# Mutating a nanobody against a winged helix-turn-helix regulator

The starting design was a 117-residue nanobody modelled against a winged helix-turn-helix transcriptional regulator, or possibly one domain of it, from a Candidatus Saccharibacteria bacterium.

Target: MLDNLSEEELLIIHRGFYVFGDSTSLKILYELNKFGDKNFSDLRDHLNINPASLSKKLKVLIEVGLVVADRTHDNLRVFYSIGKHRRALRKFLESFEKISKQL

Starting nanobody: QVQLVESGGGLVQAGDSLRLSCAASGRTSSLVAMGWFRQAPGKERERVASIIVIDDDTDYADSVKGRFTISRDNAKRTLYLQMNTLKPEDTAVYYCAALDEDDKDYWGQGTQVTVSS

Residues are numbered sequentially along each chain, not by an antibody scheme. The nanobody's CDR2 lay against a target helix (Leu58, Lys59, Ile62) and strand (Ala69 to Arg71). Its acidic CDR3 met target Phe40, Arg44 and Arg77, while framework Phe37 and Arg47 reached the target's loop around His73.

Every structure, and every verdict on binding, came from computation rather than measurement. Each mutant was built from and compared with the baseline, the best design up to that point.

## 1. Position 52

Changing CDR2 isoleucine 52 to tryptophan was predicted to weaken binding. Isoleucine had fitted against target Ala69, Asp70, Arg71 and Val78; tryptophan kept only Arg71 and Val78. The bulky ring probably displaced the loop, since binder Ile54 also left target Ile62 and binder Asp57 lost its backbone hydrogen bond to target Arg71.

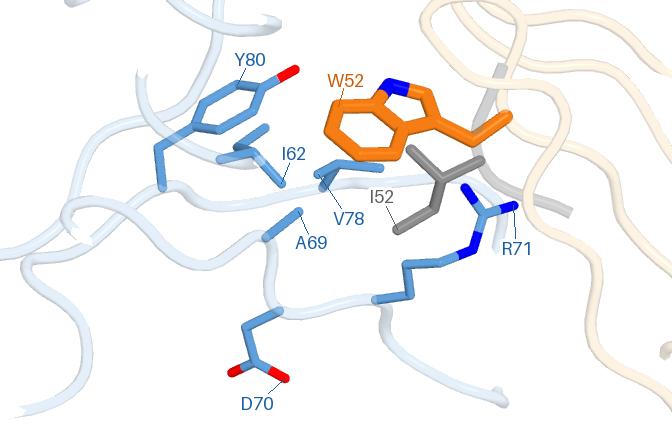
Isoleucine 52 to tryptophan near target Ala69, Asp70, Arg71 and Val78, with the old side chain gray, the new one orange and target residues blue. Here and below, any dashes link polar atoms that lie close in one sampled model; some don't hold up in repeat predictions, and the text doesn't count them.

## 2. Position 32

Mutating CDR1 valine 32 to glutamate left predicted binding essentially unchanged. Valine had only grazed target Val78, and the longer glutamate reached target Phe40 with no evident benefit. The baseline stayed.

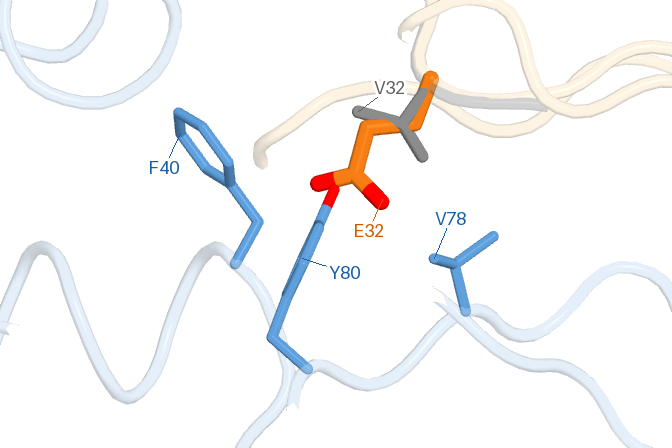
Valine 32 to glutamate beside target Phe40, Val78 and Tyr80.

## 3. Positions 52 and 58

Isoleucine 52 to threonine, with threonine 58 to isoleucine, gave a predicted loss. Like tryptophan, Thr52 gave up target Ala69 and Asp70, suggesting that isoleucine's shape suited this strand. Position 58 only brushed target Arg71 before and after, though its share of the loss is unknown.

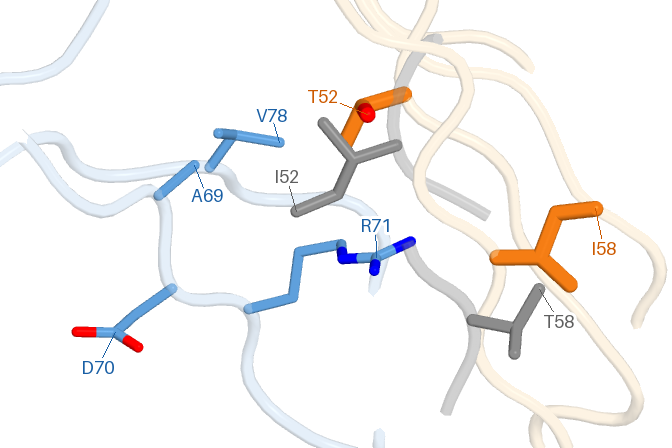
Isoleucine 52 to threonine and threonine 58 to isoleucine near target Ala69, Asp70, Arg71 and Val78.

## 4. Position 50

Replacing CDR2 serine 50 with valine was expected to reduce affinity. The serine had hydrogen-bonded to target Arg71. Valine touched Arg71 and target Leu76 but had no hydroxyl to offer, and binder Asp57 lost its backbone bond to Arg71 too. Polar pairing apparently mattered more here than hydrophobic contact.

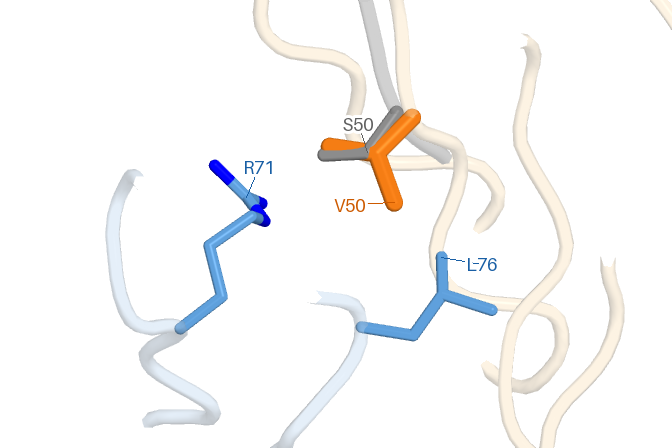
Serine 50 to valine beside target Arg71 and Leu76.

## 5. Positions 33 and 103

CDR1 alanine 33 to leucine and CDR3 aspartate 103 to alanine produced a large predicted loss, with no reliable binding arrangement. Ala33 had sat lightly against target Leu76 and Val78, while Asp103 had hydrogen-bonded to target Asn39 and formed a salt bridge with target Arg77. Crowding, lost polar contacts or both could have been responsible.

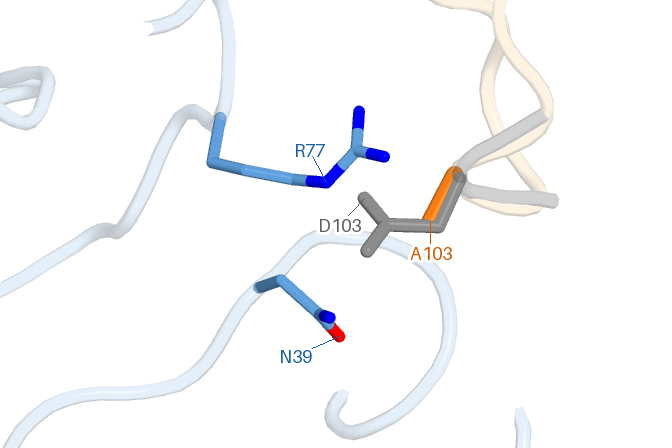
Aspartate 103 to alanine, overlaid on the baseline's pose, near target Asn39 and Arg77.

## 6. Position 54

With CDR2 isoleucine 54 changed to glutamine, the nanobody was predicted to bind more weakly. Glutamine hydrogen-bonded to target Tyr80 but abandoned target Leu58, Lys59 and Ile62. That largely greasy helix face seemed to prefer a hydrophobic partner.

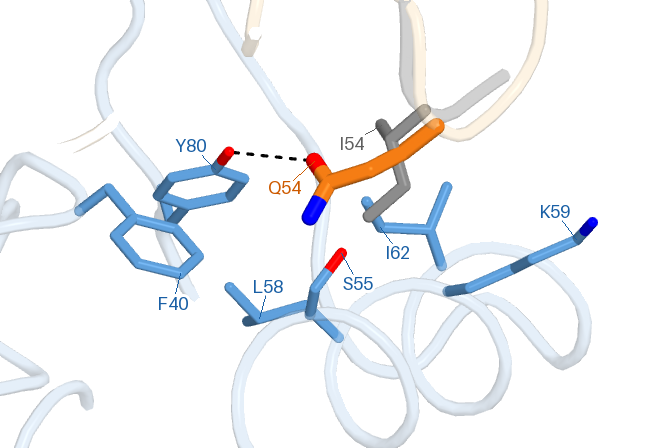
Isoleucine 54 to glutamine near target Leu58, Lys59, Ile62 and Tyr80.

## 7. Positions 55 and 57

Aspartate 55 to serine plus aspartate 57 to proline, both in CDR2, was expected to reduce affinity. Pro57 kept the backbone hydrogen bond to target Arg71 but could not form the salt bridge. Ser55 loosened the contact with target Ile62, which binder Ile54 lost altogether. Either mutation could have contributed.

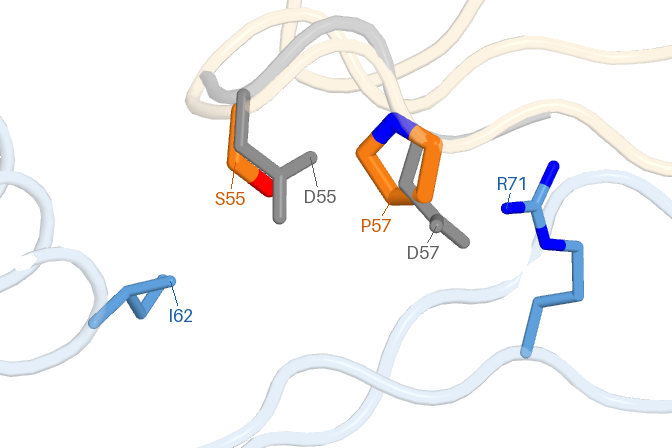
Aspartate 55 to serine and aspartate 57 to proline near target Ile62 and Arg71.

## 8. Positions 97 and 103

Predicted binding fell sharply for alanine 97 to aspartate with aspartate 103 to methionine, both in CDR3. The complex could not be modelled with confidence. Ala97 had skimmed target Leu76, perhaps a poor place for a charge, and methionine could not reproduce Asp103's bonds to target Asn39 and Arg77. These effects could not be separated.

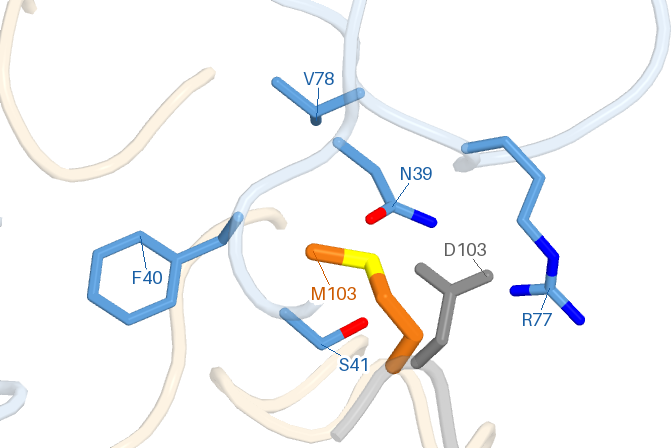
Aspartate 103 to methionine, overlaid on the baseline's pose, near target Asn39, Phe40 and Arg77.

## 9. Positions 55 and 101

Aspartate 55 to tyrosine and CDR3 glutamate 101 to lysine brought a predicted loss. Tyr55 touched target Ile62 and Ala69, but binder Ile54 lost Ile62. Lys101 still lay on target Phe40, although its positive charge may have been unwelcome near target Arg44.

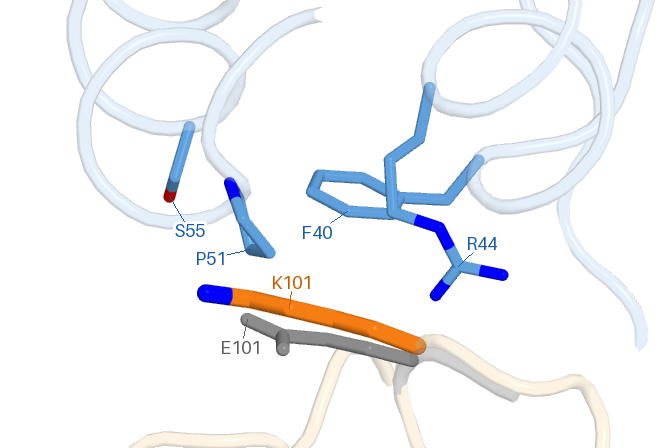
Glutamate 101 to lysine near target Phe40, Arg44 and Ser55.

## 10. Positions 52 and 99

The mutant carrying isoleucine 52 to tyrosine and CDR3 leucine 99 to phenylalanine was predicted to bind much more weakly, and no trustworthy pose emerged. Ile52 had rested on the target's Ala69 to Arg71 strand, and Leu99 on target Leu76 and Arg77. Either ring, or both, may have been too large.

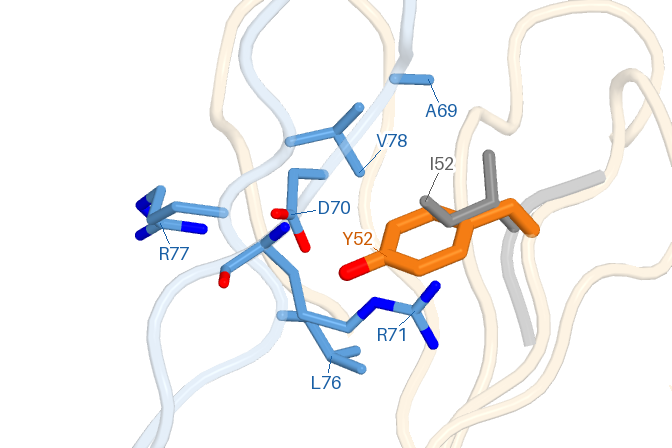
Isoleucine 52 to tyrosine, overlaid on the baseline's pose, near target Ala69, Asp70, Arg71 and Val78.

## 11. Positions 32 and 101

Valine 32 to glutamate with glutamate 101 to glutamine gave a predicted gain and became the baseline. Glu32 reached target Phe40 and hydrogen-bonded to target Tyr80. Gln101 stayed on Phe40 and added a hydrogen bond to target Ser55. Since Glu32 alone had made little difference, the neutral amide probably helped, by itself or in concert with Glu32.

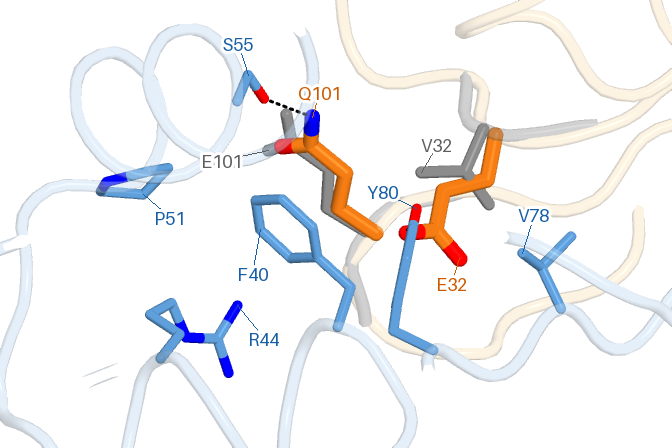
Valine 32 to glutamate and glutamate 101 to glutamine near target Phe40, Ser55 and Tyr80.

## 12. Position 99

Changing leucine 99 to asparagine was expected to enhance affinity, and the mutation was carried forward. Asparagine kept target Leu76 but released target Arg77, while binder Ile54 gained a backbone hydrogen bond to target Lys59. A compact polar residue may have let the nanobody settle better; the local contacts alone did not explain the gain.

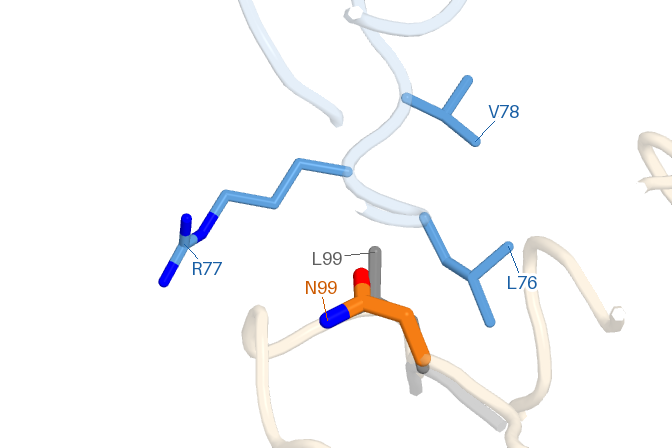
Leucine 99 to asparagine beside target Leu76, Arg77 and Val78.

## 13. Positions 32 and 101

Returning glutamate 32 to valine while changing glutamine 101 to arginine weakened predicted binding. Val32 retained only target Val78, and Arg101 only target Phe40. The hydrogen bonds to target Tyr80 and Ser55 both vanished, plausibly accounting for the loss.

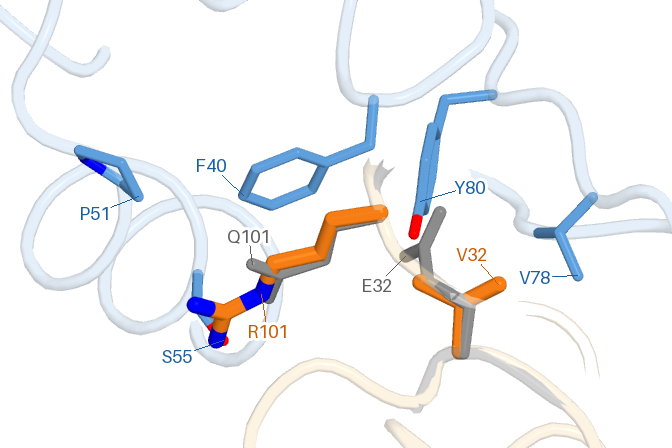
Glutamate 32 to valine and glutamine 101 to arginine near target Phe40, Ser55 and Tyr80.

## 14. Position 55

Aspartate 55 to proline resulted in a predicted loss. Proline pressed on target Ile62, which aspartate only skimmed in this baseline. However, binder Ile54 lost both Ile62 and its backbone bond to target Lys59, so the rigid ring may have distorted the loop.

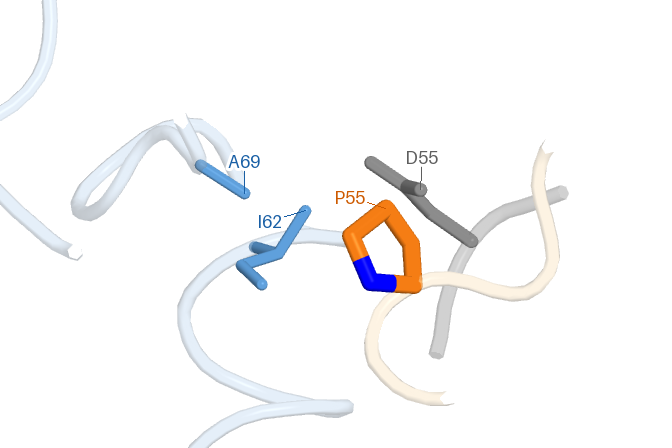
Aspartate 55 to proline beside target Ile62 and Ala69.

## 15. Positions 55 and 103

Aspartate 55 to asparagine together with aspartate 103 to serine was predicted to tighten binding, making this the baseline. Asn55 settled on target Ile62 without displacing binder Ile54 from it. Ser103 stayed against target Arg77 without the salt bridge, which was therefore dispensable here. Binder Phe37 also gained target His73 and Asp74. Neither mutation could be credited alone.

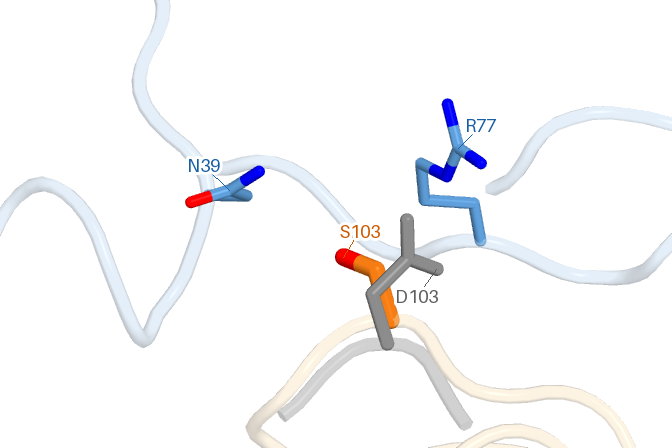
Aspartate 103 to serine near target Asn39 and Arg77.

## 16. Positions 32 and 58

Glutamate 32 to valine combined with threonine 58 to tyrosine was expected to reduce affinity. Val32 again lost target Phe40 and Tyr80, while Tyr58, like threonine, hardly met target Arg71. Losing the Glu32 contacts seemed the likelier cause, though it was not tested separately.

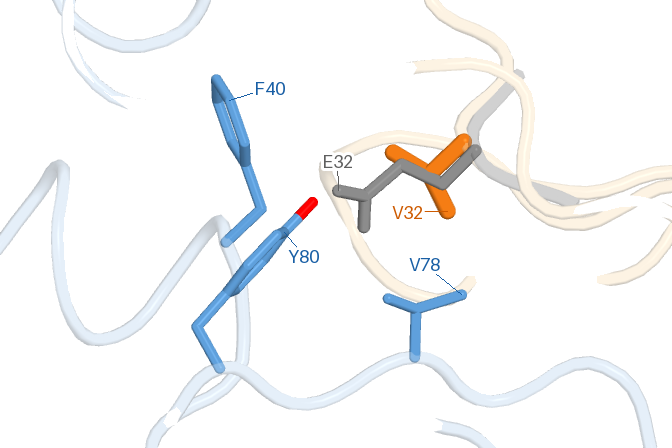
Glutamate 32 to valine beside target Phe40, Val78 and Tyr80.

## The final design

Mutant 15 was the best overall, carrying Glu32, Asn55, Asn99, Gln101 and Ser103. It was predicted to bind far more tightly than the starting design, with a confidently modelled interface.

Final nanobody: QVQLVESGGGLVQAGDSLRLSCAASGRTSSLEAMGWFRQAPGKERERVASIIVINDDTDYADSVKGRFTISRDNAKRTLYLQMNTLKPEDTAVYYCAANDQDSKDYWGQGTQVTVSS

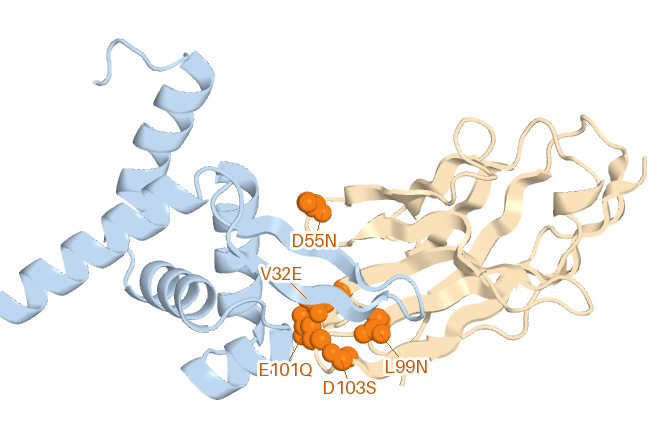
The final complex, with the target pale blue, the nanobody pale orange and the side chains that differ from the start as orange spheres.

## What the predictions favored

The predictions favored branched hydrophobic side chains in CDR2: Ile52 on the target's Ala69 to Arg71 strand, and Ile54 on target Leu58, Lys59 and Ile62. Target Arg71 was best served by polar partners, the hydroxyl of Ser50 and the carboxylate of Asp57.

Around target Phe40, they favored hydrogen bonding, from Glu32 to target Tyr80 and from Gln101 to target Ser55. Compact, neutral polar residues suited binder positions 55, 99 and 103, with Asn99 finally bonding to the backbone of target Asn75. Binder Asp102 kept its salt bridge with target Arg44 but was never varied.

The predictions argued against aromatic rings at binder position 52, valine at 50, glutamine at 54, proline at 55, and changes that pulled Ile54 off target Ile62. Positive charge at 101 and larger residues at 33 or 97 also looked unfavorable, although these were seen only alongside other mutations.